# Designing a minibinder against archaemetzincin

Target, archaemetzincin from Pyrobaculum aerophilum: MRPRITVVAPSRIKPLEIPEFTTIWQFKDIDISHFLDLARGQCRADKVVEALSNGVKSPTVYVLDCDGYYPGLNFVFGLAVPVLKTAVVFTARLVGPRFEERLVKEITHEAGHLYGLAHCANPSCVMYFSNSLLDTDRKSPYFCPKCRENLARIL

Starting binder: GKEVSLEFYREFEKFVKEVKEKIRKAKTKEEKQKVRDEASEEYKEKFLKKAPFSEEVYVVLPDGKKVYKIELVMRLNAAAYGENARFGPNGYQ

Co-folded model of the target and the binder:
Amino acid sequence: MRPRITVVAPSRIKPLEIPEFTTIWQFKDIDISHFLDLARGQCRADKVVEALSNGVKSPTVYVLDCDGYYPGLNFVFGLAVPVLKTAVVFTARLVGPRFEERLVKEITHEAGHLYGLAHCANPSCVMYFSNSLLDTDRKSPYFCPKCRENLARIL
Amino acid sequence: GKEVSLEFYREFEKFVKEVKEKIRKAKTKEEKQKVRDEASEEYKEKFLKKAPFSEEVYVVLPDGKKVYKIELVMRLNAAAYGENARFGPNGYQ
């Protein structure tokens, strides 16, 4: 049986099939103004996750309509904090004709972290560290055999 | 940013060591998950509240080095989920 996640997304997002997880979709239009660094025009990923983790009891991926960053990085696609059971995926850089494919991959990536997976060196694995949108578009929405084996040991 | 005490840091390090030891001793997947769930609640109760959502939270060690909250949380993640869970954000530097 595939592991379970909750995805909390803006109401404009339709439920998507997430091949690696049994997914519960919830919809909430979260006010991102509290998270904006106005000078950058970006949301700070660690503050987002810490704030949204309040009351989270099971692995949850939040999808936010913001451009994310983390200190020391120019931008991030997302951040997961497994001990908080909470992750975020930012949509601002995923836009375009492949938006749904990209979103599925980034949700899967962060959910993998919530279950304890690290980044993978295989550029075809969904757990590969995406340094650009090209990296995201090249990788598959699936765990590679090694990451699937690692997940089985963690579960 | 907000500075927290050396006592906070030492309590957190003790907590991380305790979680790591409990994971090492756990014999089943269910026991490991119970450790992770309890660690999540203890972190939220004891450490997250003392280091609230401020701009940046850090401790200054005796040698003058700053250790930021996210590094401490990443150490806790590694203790609970193994060394493979020691990771940073997904994005561009």

Every structure here, and every verdict on whether a swap strengthens, weakens or maintains binding, is computed rather than measured.

## 1. A39→Y, I70→Y and Y92→L

Problem: What happens when the starting binder takes A39→Y in helix 2, I70→Y in helix 3 and Y92→L in its C-terminal loop?

Solution: Predicted affinity rises, and all three swaps are kept. Binder Y39 reaches target V83, where alanine made no lasting contact, while binder position 70 still only grazes the target. Binder L92 gives up tyrosine's hold on target N74, F75 and N131, and the pose shifts. The added hydrophobic packing may help, but no swap can be credited alone.

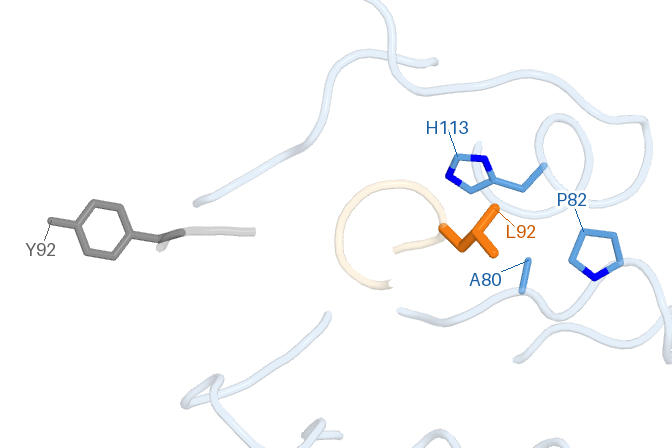
Binder Y92→L near target A80, P82 and H113, with the old side chain gray, the new one orange and target residues blue. Throughout, dashed lines are the polar contacts of just the one model drawn; the text follows the consensus of the predictions, so the two can differ.

## 2. F53→K and N84→S

Problem: How do the loop swaps F53→K and N84→S affect the best design so far?

Solution: Predicted affinity is far lower, so both are dropped. Binder F53 rested against target E50, V81, V83 and L84, whereas lysine finds no steady partner. Binder S84 gains backbone hydrogen bonds to target G116 and A118 in a shifted pose. Placing a charge on a largely hydrophobic patch plausibly outweighs that gain.

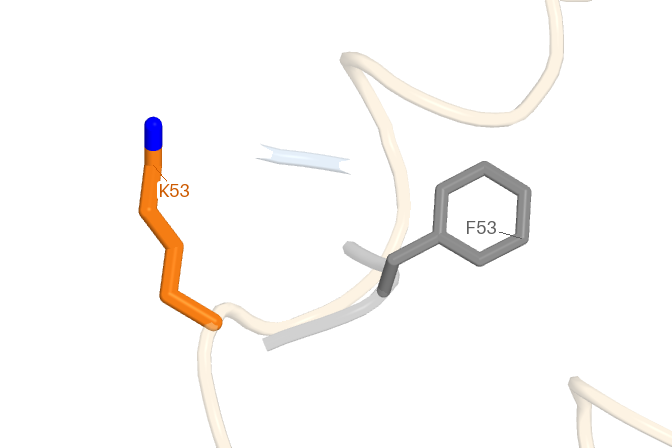
Binder F53→K, with the old binder overlaid on the new pose.

## 3. Y43→L and L92→W

Problem: What follows from Y43→L in helix 2 with L92→W in the terminal loop?

Solution: The variant scores far below the best design so far and is discarded. Binder Y43 covered target V83 and L84, while binder L92 made only glancing contacts. No reliable pose emerges to show what either replacement does.

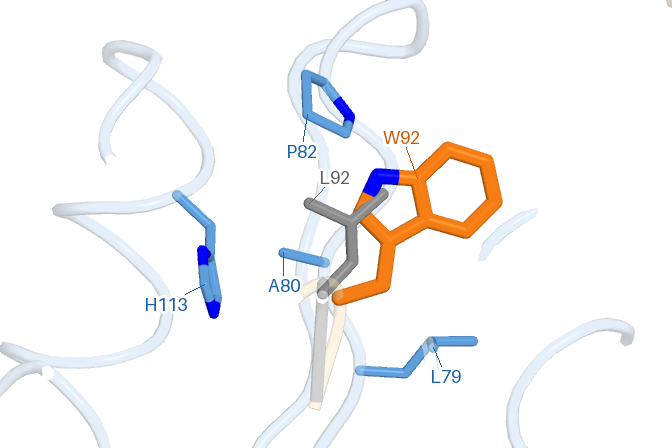
Binder L92→W near target L79, A80, P82 and H113.

## 4. N90→F

Problem: What does N90→F do in the terminal loop?

Solution: The binder is predicted to bind more tightly, and the swap stays. Asparagine only brushed target L73, but phenylalanine settles against target V81. A nonpolar ring probably suits this hydrophobic surface better than a small amide.

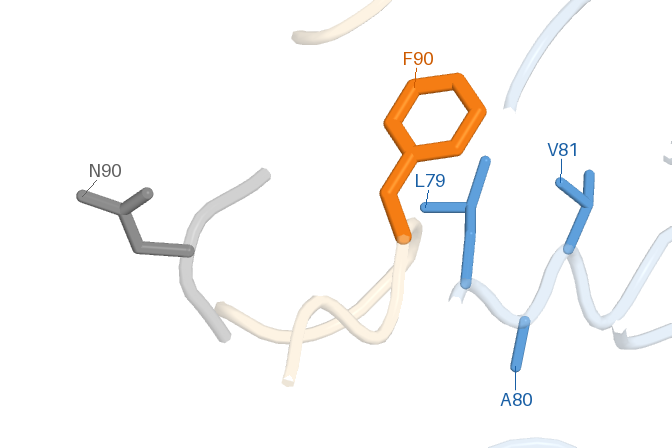
Binder N90→F beside target L79, A80 and V81.

## 5. L48→I, E56→D and N84→D

Problem: How does L48→I in helix 2 fare alongside the loop swaps E56→D and N84→D?

Solution: Predicted affinity falls, and none is kept. Binder L48 leaned on target E50, which isoleucine hardly reaches. The new aspartates sit near target R44 and R153 without forming salt bridges, and binder S54 loses its backbone hydrogen bond to target R44. Several small losses may add up.

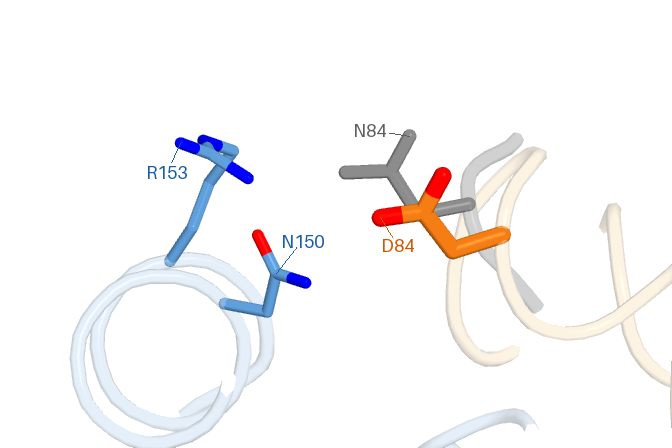
Binder N84→D near target N150 and R153.

## 6. D37→S and Q93→K

Problem: Which way do D37→S in helix 2 and Q93→K at the C-terminus move the prediction?

Solution: Predicted affinity is higher, so both are carried forward. Serine gives up a salt bridge with target K85. Binder Q93 had hydrogen bonds to target G78, E106, H109 and S130, whereas lysine holds nothing steadily. These lost contacts do not explain the improvement.

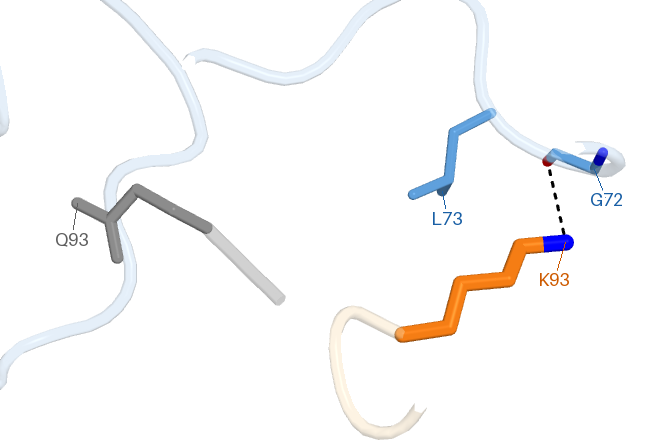
Binder Q93→K near target G72 and L73.

## 7. S37→D and E41→D

Problem: What if helix 2 takes S37→D and E41→D?

Solution: The pair is expected to reduce affinity and is set aside. Binder D37 restores the salt bridge with target K85. Binder D41 keeps glutamate's salt bridge to target K57, but the shorter side chain no longer packs against it. Binder N77 also leaves target P82. An extra charge pair evidently guarantees no gain.

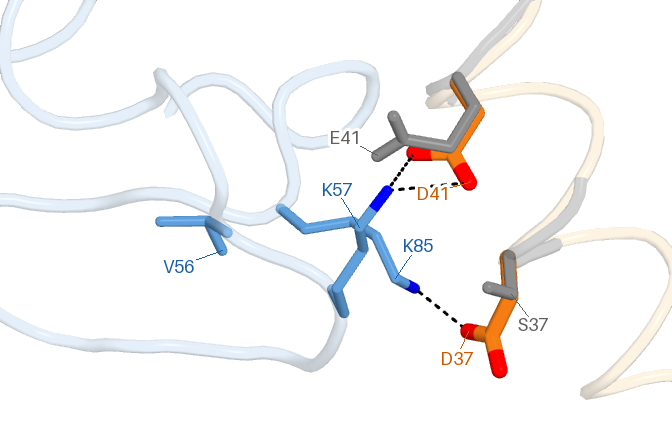
Binder E41→D and S37→D with target V56, K57 and K85.

## 8. Y39→F and K44→W

Problem: How does the binder respond to Y39→F and K44→W, both in helix 2?

Solution: Predicted affinity falls steeply, and neither is retained. Binder Y39 touched target V83, while binder K44 hydrogen-bonded to the backbone of target S53 and V56 and lay against L84. Neither replacement keeps a steady contact, and the binder docks differently. Rigid tryptophan may be unable to mimic lysine's flexible reach, though the missing tyrosine hydroxyl could also matter.

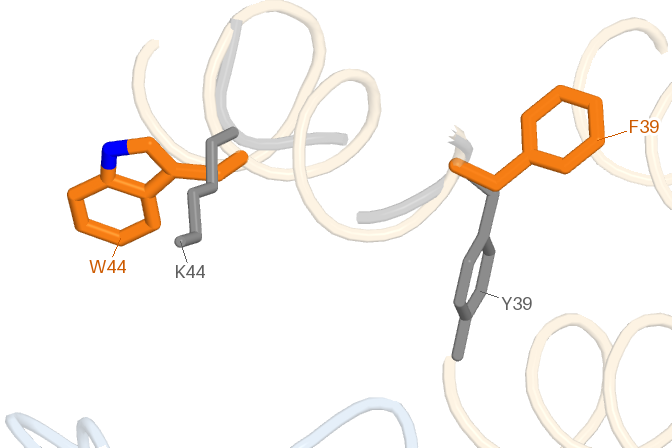
Binder K44→W and Y39→F, with the old binder overlaid on the new pose.

## 9. S54→N, N77→V and Y81→Q

Problem: What comes of the loop swap S54→N with N77→V and Y81→Q in helix 3?

Solution: This variant is predicted to bind far more weakly and is dropped. Binder S54 met target R44, K47 and E50, binder N77 met target P82, and binder Y81 spread over target Y115, G116 and I154. Losing that broad ring may be costly, but the new pose is too uncertain to tell.

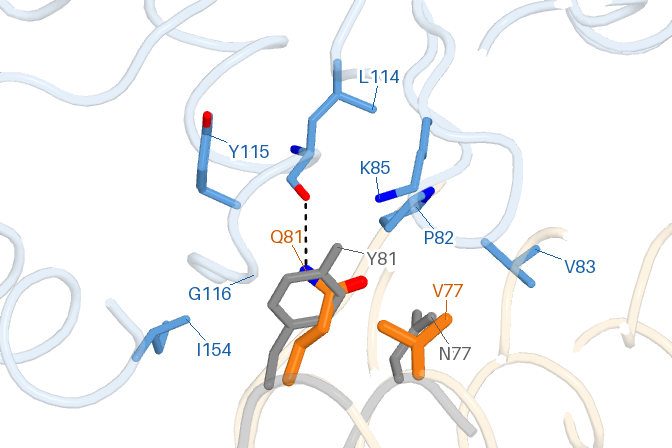
Binder Y81→Q and N77→V among target residues including P82, Y115, G116 and I154.

## 10. E41→D

Problem: What does E41→D in helix 2 do by itself?

Solution: Predicted affinity is essentially unchanged, and binder E41 stays. Aspartate again keeps the salt bridge with target K57 while losing the packing, so that packing seems dispensable. This points to S37→D, alone or in combination, as the liability in variant 7.

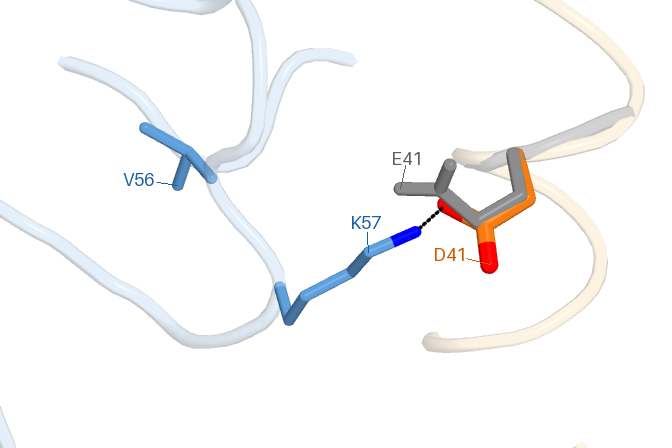
Binder E41→D beside target V56 and K57.

## 11. L48→G, S54→D and L92→F

Problem: How does L48→G in helix 2 combine with the loop swaps S54→D and L92→F?

Solution: The result scores far below the best design so far, which stands. Binder L48 and S54 both contacted target E50, and binder L92 had settled on target V76, L79 and F129. The variant cannot be placed with confidence. Glycine could loosen the helix, and aspartate could repel target E50.

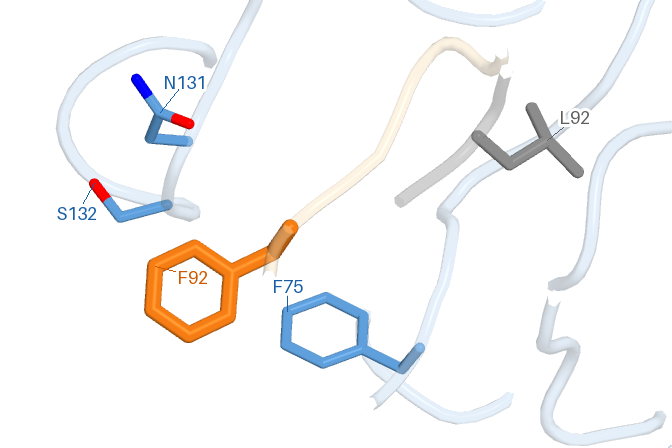
Binder L92→F near target F75, N131 and S132.

## 12. S40→L, F90→N and K93→F

Problem: What about S40→L in helix 2 with F90→N and K93→F in the terminal loop?

Solution: Predicted affinity is much lower, and all three are rejected. Binder S40 hydrogen-bonded to the backbone of target V83, which leucine's side chain cannot do. Binder F90 and K93 had little contact at this stage, although F90→N undoes an earlier gain. Without a trustworthy pose, the cause stays open.

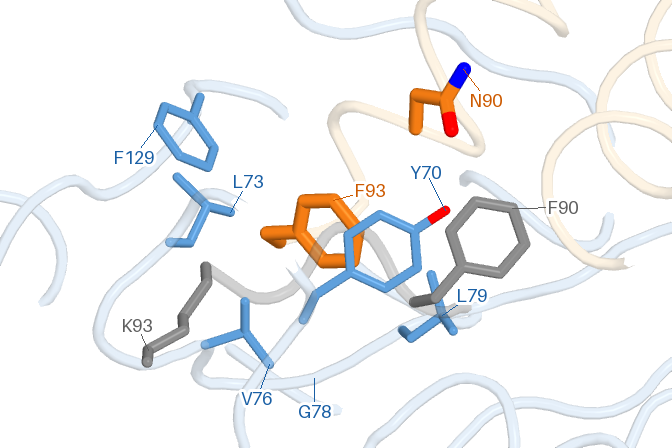
Binder K93→F and F90→N near target residues including Y70, L73, V76 and F129.

## 13. F53→Y

Problem: What is the effect of adding a hydroxyl through the loop swap F53→Y?

Solution: It is expected to enhance affinity and joins the best design so far. The ring stays on target V81 and L84, leaves V83, and now also packs against target D46 and E50. Neighboring binder S54 gains a hydrogen bond to target E50. Tyrosine seems suited to this border between hydrophobic and acidic surface.

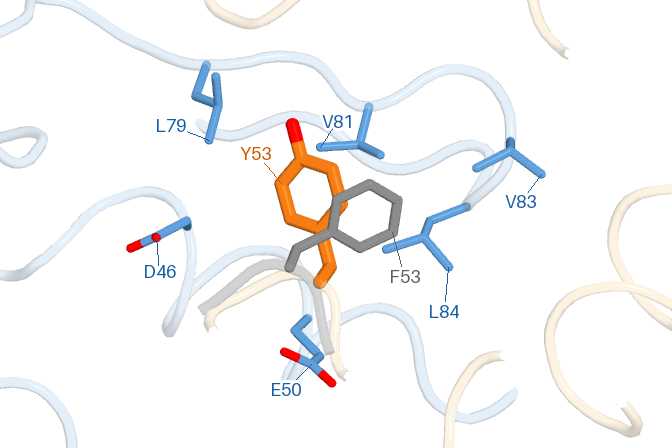
Binder F53→Y with target D46, E50, L79, V81, V83 and L84.

## 14. Y43→M

Problem: How does Y43→M in helix 2 fare?

Solution: Predicted affinity falls sharply, so tyrosine remains. Its ring lay across target V83 and L84, and with methionine no dependable pose is found. Hydrophobic character alone appears insufficient here, which also fits the leucine in variant 3.

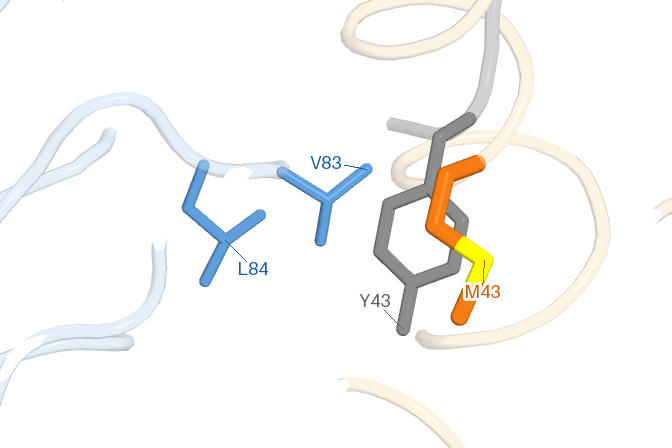
Binder Y43→M beside target V83 and L84.

## 15. K32→Y, Y43→Q and L48→H

Problem: What happens with K32→Y, Y43→Q and L48→H along helix 2?

Solution: The binder is predicted to bind much more weakly, and the swaps are abandoned. Binder K32 and L48 only skimmed the target, whereas binder Y43 covered target V83 and L84. The new placement is unreliable, but variant 14 makes losing that tyrosine the leading suspect.

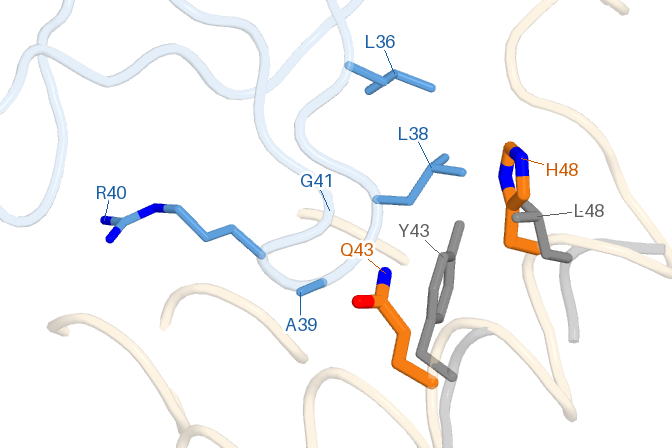
Binder Y43→Q and L48→H with target L36, L38, A39, R40 and G41.

## 16. P89→A and G91→L

Problem: What do P89→A and G91→L do in the terminal loop?

Solution: They are expected to reduce affinity greatly and are not kept. Alanine loses proline's contact with target Y70. Leucine packs against target H119, which glycine only grazed, but binder F87 comes off target P82 and G116. Proline and glycine both have unusual backbone preferences, so replacing them may reshape the loop.

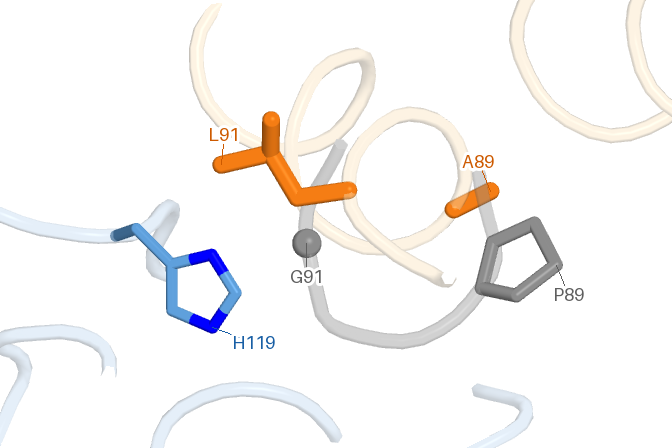
Binder G91→L and P89→A with target H119.

## 17. F87→I, P89→M and K93→L

Problem: How does the same loop take F87→I, P89→M and K93→L?

Solution: Predicted affinity is far lower, leaving the best design so far in place. Binder F87 nestled among target P82, H113, G116, L117 and A118, binder P89 touched target Y70, and binder K93 had no fixed partner. Isoleucine may fill the ring's site poorly, though the modelled complex is too doubtful to confirm it.

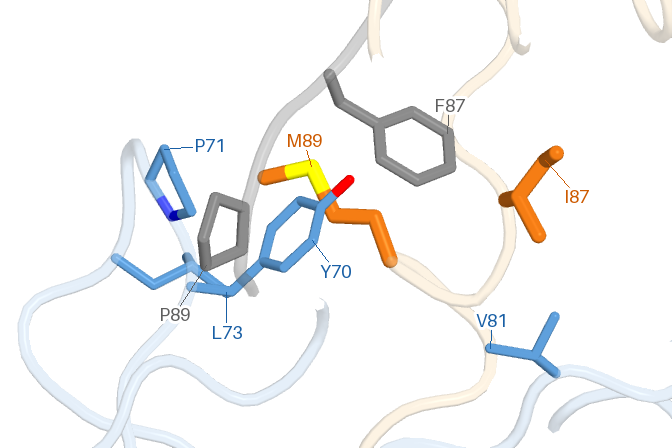
Binder F87→I and P89→M near target Y70, P71, L73 and V81.

## 18. S40→L, Y43→F and Y53→F

Problem: What results from S40→L and Y43→F in helix 2 plus the loop swap Y53→F?

Solution: The variant scores far below the best design so far and is discarded. Each swap removes a hydroxyl, from binder residues that together contacted target D46, E50, V81 and V83 to K85. No convincing pose remains. Y53→F reverses a gain and S40→L also featured in variant 12, so the effect of Y43→F is unknown.

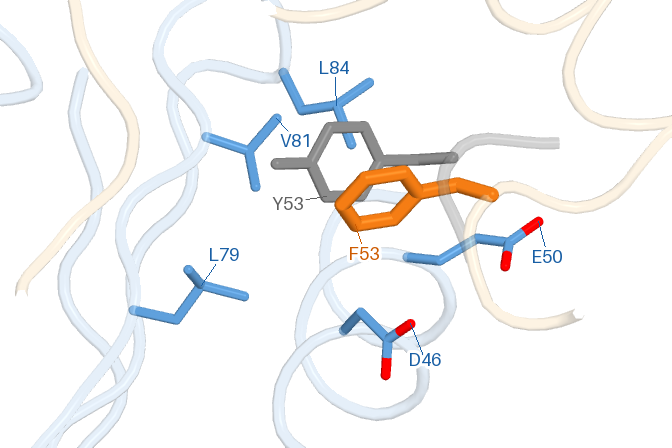
Binder Y53→F with target D46, E50, L79, V81 and L84.

## 19. Y39→V

Problem: What does Y39→V do in helix 2?

Solution: Predicted affinity falls a long way, and tyrosine is retained. Valine scarcely reaches target V83, where the ring rested. The pose shifts, and binder S40, E41 and Y43 lose packing against target K85, K57 and V83, respectively. Valine's short reach and weak preference for helices may both contribute.

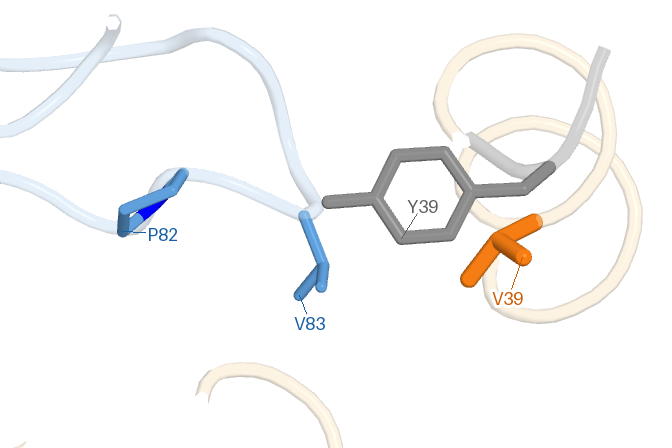
Binder Y39→V beside target P82 and V83.

## What this target wants from a binder

The best design overall: GKEVSLEFYREFEKFVKEVKEKIRKAKTKEEKQKVRSEYSEEYKEKFLKKAPYSEEVYVVLPDGKKVYKYELVMRLNAAAYGENARFGPFGLK

It carries D37→S, A39→Y, F53→Y, I70→Y, N90→F, Y92→L and Q93→K, and its predicted affinity is far higher than the starting binder's.

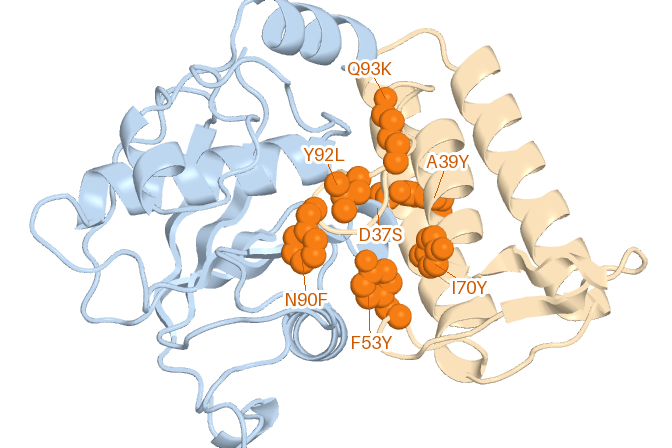
The final complex, with the target pale blue, the binder pale orange and side chains that differ from the start as orange spheres.

The predictions favor aromatic cover for the target's hydrophobic V81, V83 and L84. Tyrosines at binder positions 39, 43 and 53 supply it, each supported by a single-swap variant, and Y53 also reaches the acidic edge at target D46 and E50.

Around them, the favored binder keeps a small S40 and a long K44 that hydrogen-bond to target backbone, an S54 that bonds to target E50, and either acidic residue at 41 facing target K57. Binder Y81 and F87 lay rings around target G116, while binder F90 ends up against target Y70, L73, V76, L79 and F129. Of these positions, only 41 and 90 were changed alone, so the others are less certain.

The predictions disfavor trading the interface rings for aliphatic, polar or charged side chains. More tentatively, they argue against bulky hydrophobic residues at binder positions 40 and 44, aspartate at 37, and replacing the terminal loop's P89 and G91.